The target is a TerB family tellurite resistance protein from unclassified Ignavibacteria, or possibly one domain of it. Its binding site spans two helical stretches and the nearby loops, where hydrophobic side chains lie among polar and charged ones.

Target sequence: MFTILDKSNYLKGLLIVAKMNNKIEDGEKDIISSASSRFGFSQDFINETIQNILANDFVPNTPIQFSKPAVAQEFIGECLKLVISKENPAPRELLWLSEVAKINKLENEWFLKEKRSLQKKK

The binder is a 93-residue minibinder that meets this site mainly through its second and third helices.

Starting sequence: SEYEDALDSVDDSDYDDETKDDLKNLIHLFEFFGKLGPKDLRLYMKERSKEKNKKERKKIFKKVKDKKIQKQLKKLFPKSPEGKKLYAWIKKN

The predicted pose of the binder on its target:
Amino acid sequence: MFTILDKSNYLKGLLIVAKMNNKIEDGEKDIISSASSRFGFSQDFINETIQNILANDFVPNTPIQFSKPAVAQEFIGECLKLVISKENPAPRELLWLSEVAKINKLENEWFLKEKRSLQKKK
Amino acid sequence: SEYEDALDSVDDSDYDDETKDDLKNLIHLFEFFGKLGPKDLRLYMKERSKEKNKKERKKIFKKVKDKKIQKQLKKLFPKSPEGKKLYAWIKKN
């Protein structure tokens, strides 16, 4: 079950990950738009925030805590799809996601297994 | 920073751990969208007022009405016309 804060933090986290390479590819835009529509965010709002995050040099990237580990697992899975879809993924994206897993009390072994599983589907 | 002061106020509060976590998450969300710009924070809050789950909407906005927390949150918003609209929106909800 996603709380109103979980929905907001999910969008925030997707934007943080997408910003780390200073460009957002079409596949990443699709993932962000799909998740945001699921949570009731309008496409106009999403387009505005994507445009502004790309233009901004200072954006907080504090790891995100969700209401429960299952929500964080879903978020990390979606973010890993974003990272793996990039032609040149930055190591900092994977590091940040591992920190999110840690703050949400997810085992490092779970995170490595999830990453490996998605890399095989590449 | 003003965000750190707000987080400290939450830690020093008498709220239970779940409420403290919710308030801290809300403060971090305000910081994120606020640092994108005052327009972005205002648009975010407008989108959240559209939340159809009335119980969830009331639950979260009730928490930002805490007198001590509101004092810190008012320090986070600029004194511009856009900032003043955000103050009014927070107070109203």

All structures and binding effects here are computed, so they are plausible estimates rather than measurements. Each trial makes one mutation in the parent, meaning the best binder so far.

Trial 1 makes D40V in helix 3, where the aspartate hydrogen-bonds to target N52 and lies close to target E48. The modelled interaction gets stronger, and D40V is carried forward. Valine packs against target E48, T49 and N52, while binder F33 gains contact with target L11. Removing the repulsion between two negative charges, together with the added packing, probably outweighs the lost hydrogen bond.

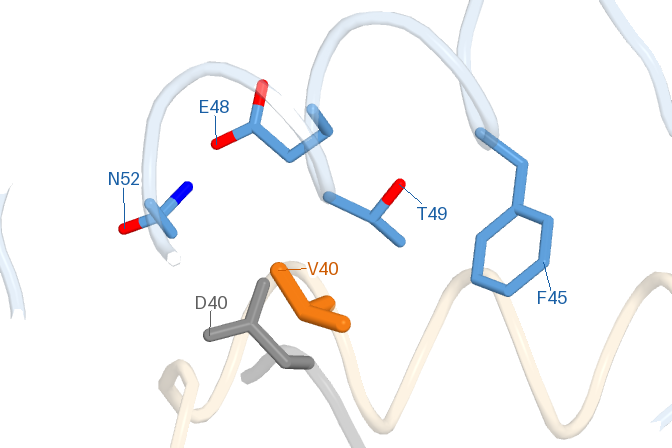
D40V with the old side chain in gray, the new one in orange, and target F45, E48, T49 and N52 in blue. Only one of the repeated predictions is pictured each time, with dashes for its possible hydrogen bonds; the text counts only contacts that most of the models share.

Trial 2 tests L36S in helix 2. The leucine rests against target T49, N52 and I53. With serine, the modelled interaction is much weaker, and the binder cannot be placed reliably. A small polar side chain presumably leaves unfilled the space that leucine occupies along the target helix.

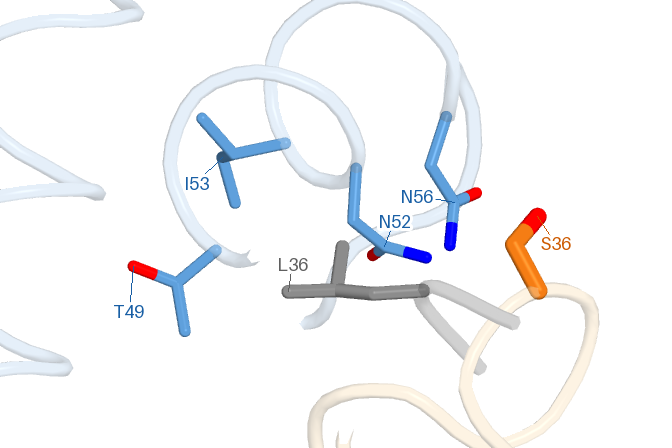
L36S beside target T49, N52, I53 and N56.

In trial 3, D21L replaces a helix 2 aspartate that has no consistent partner on the target. The modelled interaction stays about the same. Leucine reaches target Q65, binder N25 hydrogen-bonds to that residue's backbone, and binder H28 touches target T62. These peripheral contacts seem to add little, and the parent keeps D21.

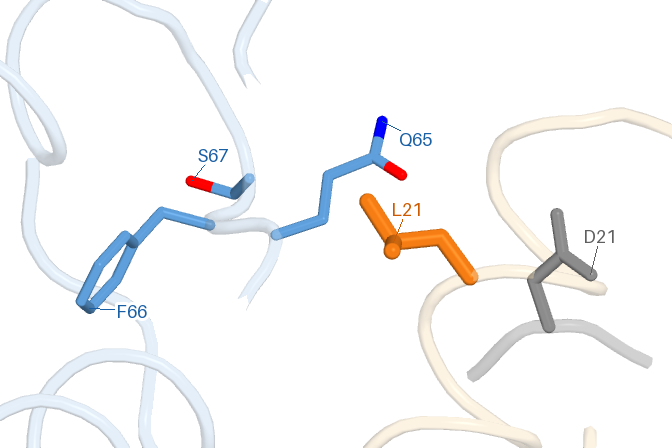
D21L near target Q65, F66 and S67.

Trial 4 changes the next residue with D22L. The aspartate lies against target L5. There is no clear change in the modelled interaction, so the mutation is set aside. Leucine touches the same target residue, suggesting that this contact depends little on side-chain polarity.

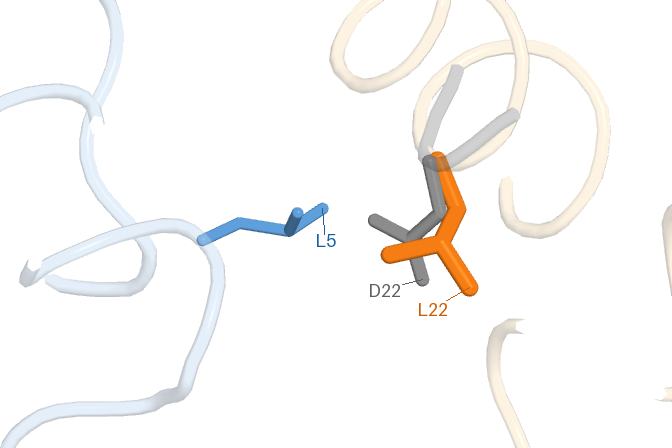
D22L next to target L5.

Trial 5 introduces L43H in helix 3, where leucine contacts target F45 and E48. The modelled interaction holds steady, and the parent is retained. Histidine still meets F45 and hydrogen-bonds to E48. Other contacts are traded in ways that may cancel: binder Y44 gains target F41, for example, while binder V40 loses target T49.

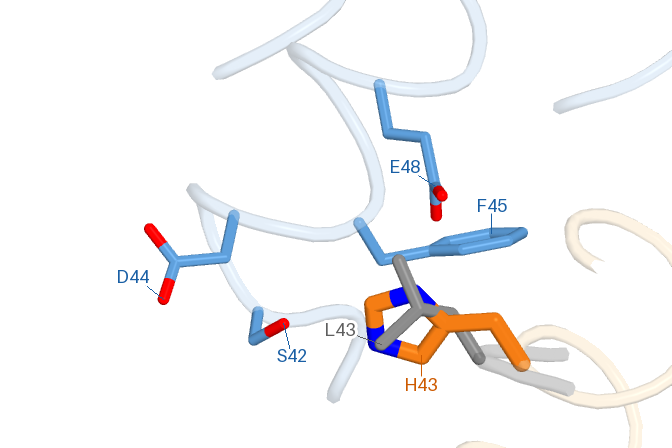
L43H with target S42, D44, F45 and E48.

Trial 6 makes E51F in helix 4. The glutamate touches target I4 and forms a salt bridge with target K7. This mutation greatly weakens the modelled interaction. The binder shifts, phenylalanine finds no lasting contact, and binder R48 loses its hold on target I4. The charge pair probably helps position this end of the binder, a role an aromatic ring cannot take over here.

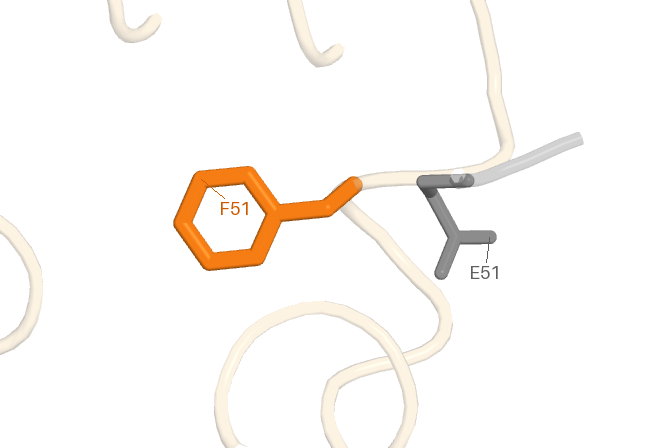
E51F with the parent overlaid on the new pose and no target residue near enough to draw.

In trial 7, L29K alters a helix 2 leucine that sits against target S8, N9 and K12. The modelled interaction becomes far weaker, with no dependable arrangement of the complex. A likely cause is the placement of a positive charge within the interface, beside the positive target K12.

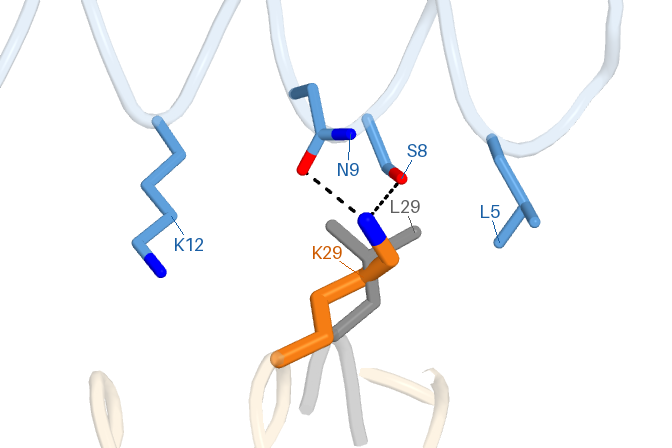
L29K among target L5, S8, N9 and K12.

Trial 8 tests E47I in helix 3. The glutamate lies against target F41 and F45 and hydrogen-bonds to both the backbone and side chain of target S42. A much weaker modelled interaction results. The binder moves, isoleucine makes no consistent contact, and binder V40 and L43 each lose a partner. The hydrogen bonds, which isoleucine cannot supply, appear to anchor helix 3 to the target loop.

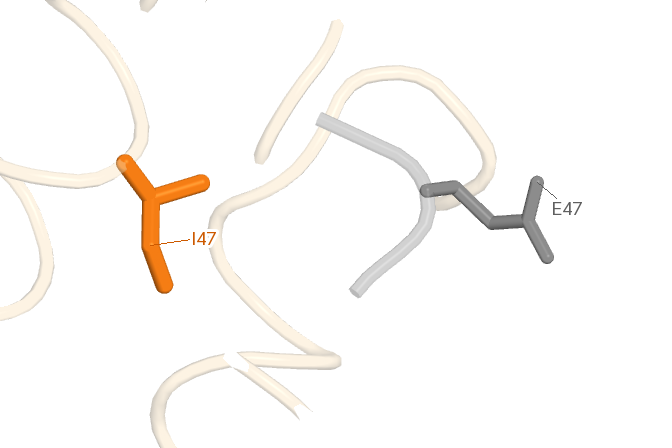
E47I with the parent superimposed on the new pose and no target residue within drawing range.

Trial 9 makes Y44T, also in helix 3. The tyrosine packs against target S8 and F45 and hydrogen-bonds to S8. The modelled interaction gets weaker, so Y44 stays. Threonine contacts target K7 and F41 instead, and binder R48 and E51 lose contacts with target I4. The shorter side chain probably cannot bridge the two target helices as tyrosine does.

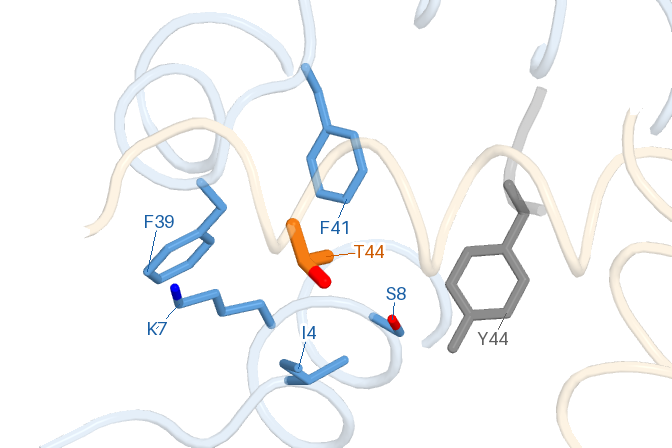
Y44T with target I4, K7, S8, F39 and F41, the parent overlaid on the new pose.

Trial 10 returns with L43K to the leucine that touches target F45 and E48. The modelled interaction is essentially unchanged, and the parent keeps leucine. Lysine preserves both contacts and adds salt bridges to target D44 and E48. Such pairs may only repay the cost of taking charged groups partly out of water. Leucine, histidine and lysine all reach target F45, which may be what matters here.

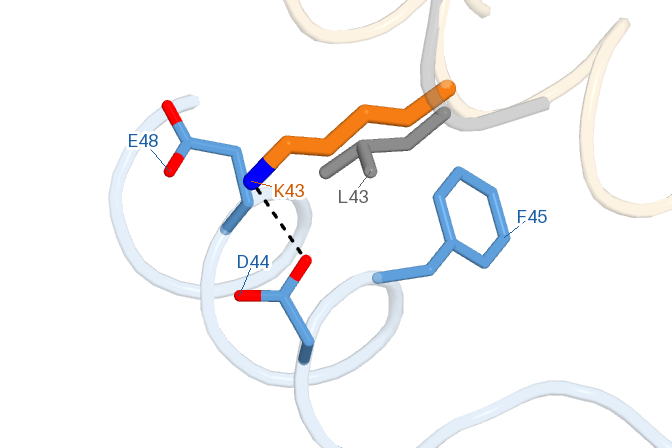
L43K beside target D44, F45 and E48.

In trial 11, F32I replaces a helix 2 phenylalanine nestled against target K12, L15 and I16. The modelled interaction weakens sharply. Isoleucine touches target K12 and P60 but misses L15 and I16. Hydrophobic character alone seems insufficient without the reach and broad face of the ring.

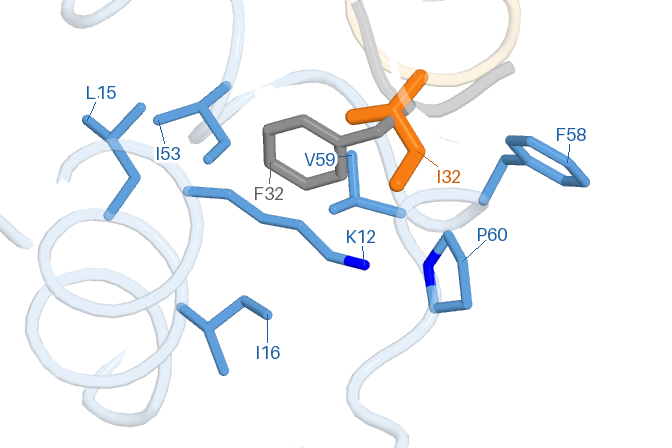
F32I with target K12, L15, I16, I53, F58, V59 and P60.

Trial 12 makes R48L in helix 3. The arginine contacts target I4 and F41, and hydrogen-bonds to target S8 and the I4 backbone. The result is a stronger modelled interaction, and the parent becomes D40V+R48L. Leucine only grazes target I4, so the contacts do not explain the gain. Removing a flexible, positive side chain near target K7 is one possible benefit.

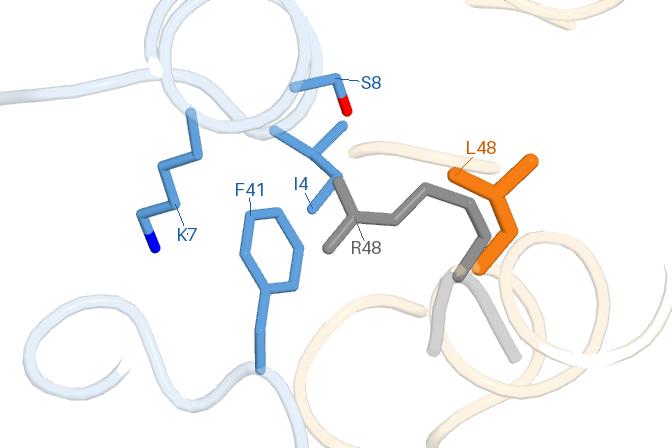
R48L near target I4, K7, S8 and F41.

Trial 13 tests P78T in a binder loop, where proline makes no regular contact with the target. The modelled interaction remains much as it was. Threonine does not engage the target either, which probably accounts for the result, and proline is kept.

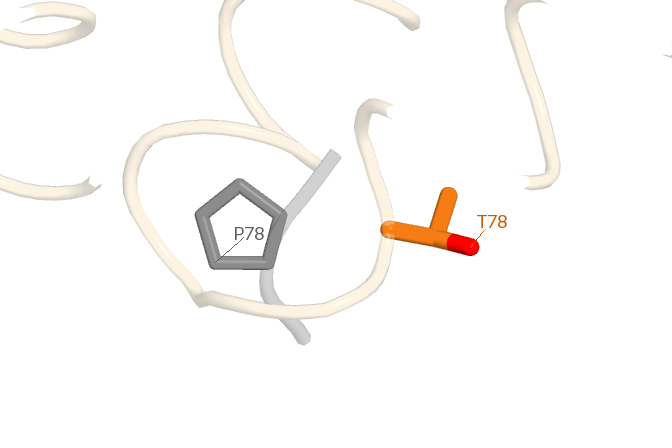
P78T with the parent overlaid on the new pose and no target residue close enough to show.

Trial 14 repeats D21L in the current parent, whose aspartate still lacks a stable target contact. Again the modelled interaction is about the same, and the mutation is left out. Leucine meets target Q65 as before, while binder L36 and V40 lose contact with target T49. In neither parent does reaching Q65 bring an evident net benefit.

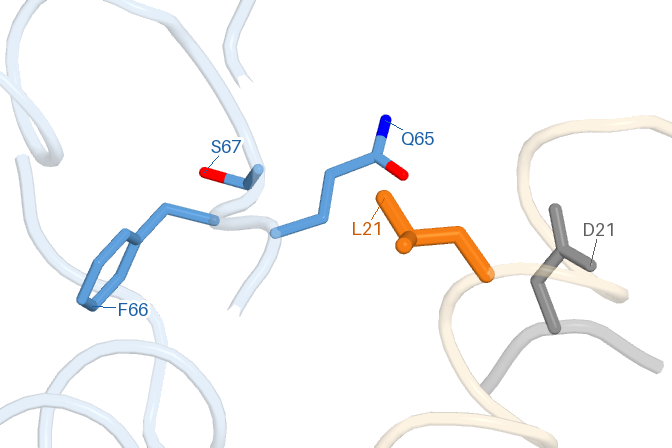
D21L in the D40V+R48L parent, with target Q65, F66 and S67.

Trial 15 introduces F32K. In this parent, the ring contacts target K12, L15, I16, I53 and F58. The modelled interaction is far weaker, and the prediction settles on no reliable complex. Like isoleucine, lysine lacks the ring, and it probably adds the cost of bringing charge into a hydrophobic patch beside target K12.

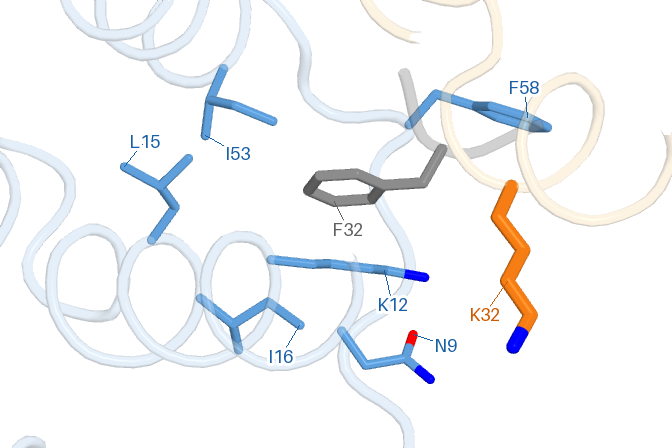
F32K among target N9, K12, L15, I16, I53 and F58.

In trial 16, L29N replaces the leucine lying against target S8, N9 and K12. Little changes in the strength of the modelled interaction, and leucine stays. Asparagine hydrogen-bonds to target N9, while binder F32 and K35 gain contacts along the target loop from N56 to P60. Since a neutral polar residue is tolerated, the loss with L29K more likely reflects charge or length than reduced hydrophobicity.

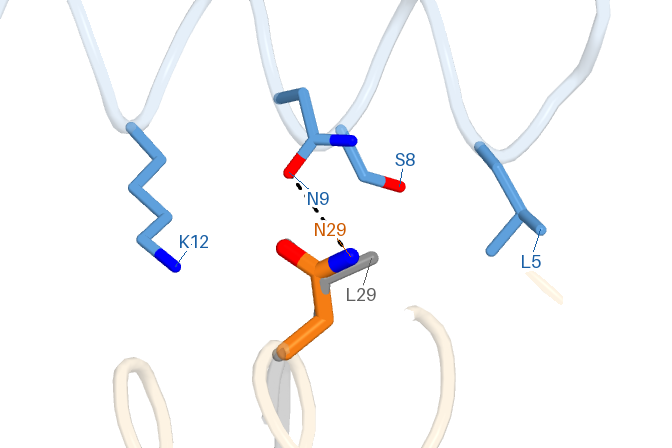
L29N with target L5, S8, N9 and K12.

Trial 17 makes F33W in helix 2, where phenylalanine touches target L11, F45 and T49. The modelled interaction roughly matches that of the parent, which is retained. Tryptophan keeps these partners and adds target L15, but binder D22, L29 and F32 each lose a contact. The larger ring may gain its packing at its neighbours' expense.

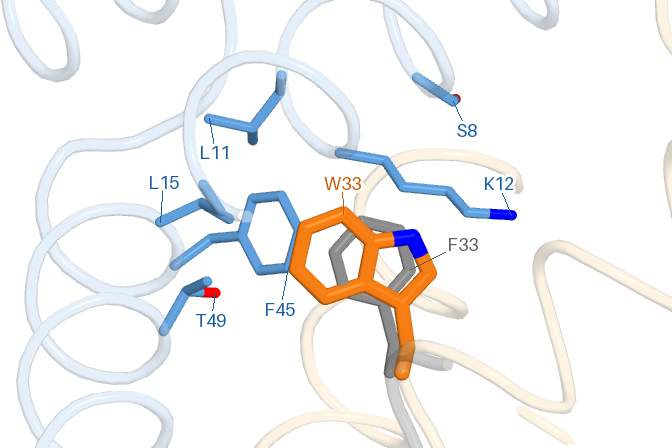
F33W beside target S8, L11, K12, L15, F45 and T49.

Trial 18 tests R57I in helix 4, where the arginine has no consistent target partner. The modelled interaction strengthens, and R57I joins the parent. Isoleucine packs against target I4. Elsewhere, binder L29 gains target L5 and binder K35 forms a backbone hydrogen bond to target N56, although binder E56 loses target T3. A compact hydrophobic side chain probably covers I4 better than a long, charged one.

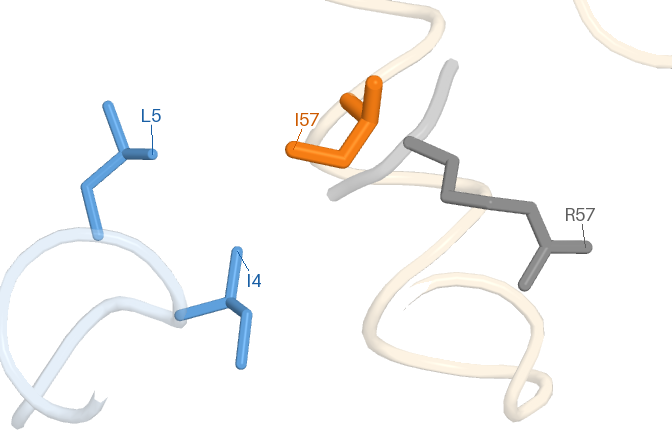
R57I next to target I4 and L5.

Trial 19 makes K35L in helix 2. The lysine touches target F58 and hydrogen-bonds through its backbone to target N56. The modelled interaction shows no appreciable change, so lysine is kept. Leucine rests on target P60 instead and preserves the backbone bond, which may explain why either side chain serves.

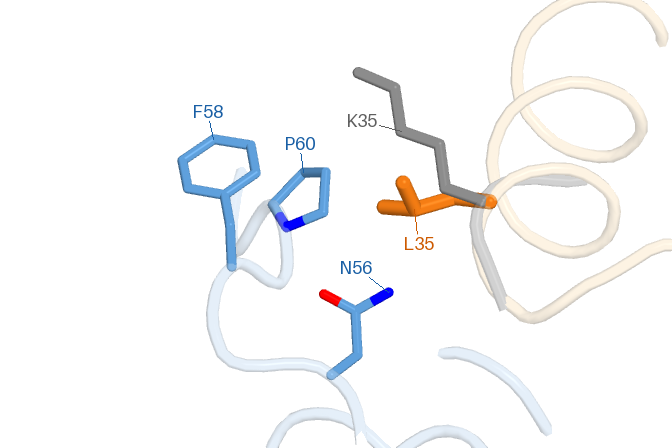
K35L near target N56, F58 and P60.

The best design of the series is D40V+R48L+R57I. Its interface is predicted with confidence, and its modelled interaction is much stronger than that of the starting design.

Final sequence: SEYEDALDSVDDSDYDDETKDDLKNLIHLFEFFGKLGPKVLRLYMKELSKEKNKKEIKKIFKKVKDKKIQKQLKKLFPKSPEGKKLYAWIKKN

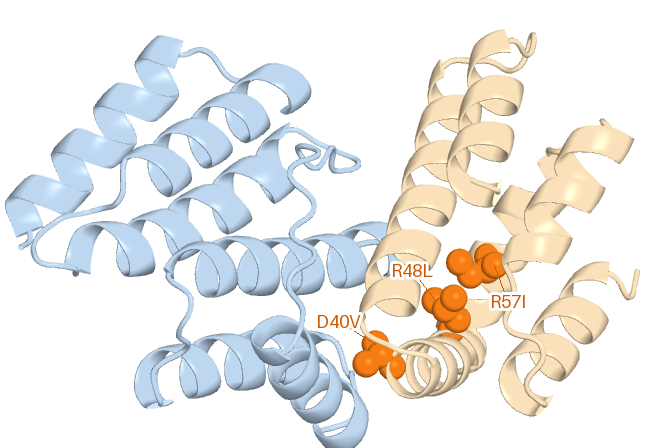
The final complex, with the target in pale blue, the binder in pale orange, and binder V40, L48 and I57 as orange spheres.

Against this target, the predictions favor a hydrophobic centre with specific polar anchors beside it. Binder helix 2 needs an aromatic ring at position 32 for target L15 and I16, and a substantial nonpolar residue such as leucine at 36 for target T49, N52 and I53. Position 33 accepts phenylalanine or tryptophan. On helix 3, the favored residues are valine at 40, tyrosine at 44 to span target S8 and F45, and glutamate at 47 to hydrogen-bond to target S42. Near target I4, aliphatic residues do better than arginine at binder positions 48 and 57. Glutamate is strongly preferred to phenylalanine at binder position 51, although its salt bridge is absent from the final model.

The predictions argue against placing like charges together, as with aspartate at binder position 40 near target E48 or lysine at binder position 29 near target K12. They also disfavor shrinking binder F32, L36 or Y44, or exchanging binder E47 or E51 for a hydrophobic residue. Binder positions 21, 22, 35, 43 and 78 tolerate the substitutions tried, but even where these add contacts, they bring no clear gain in predicted binding.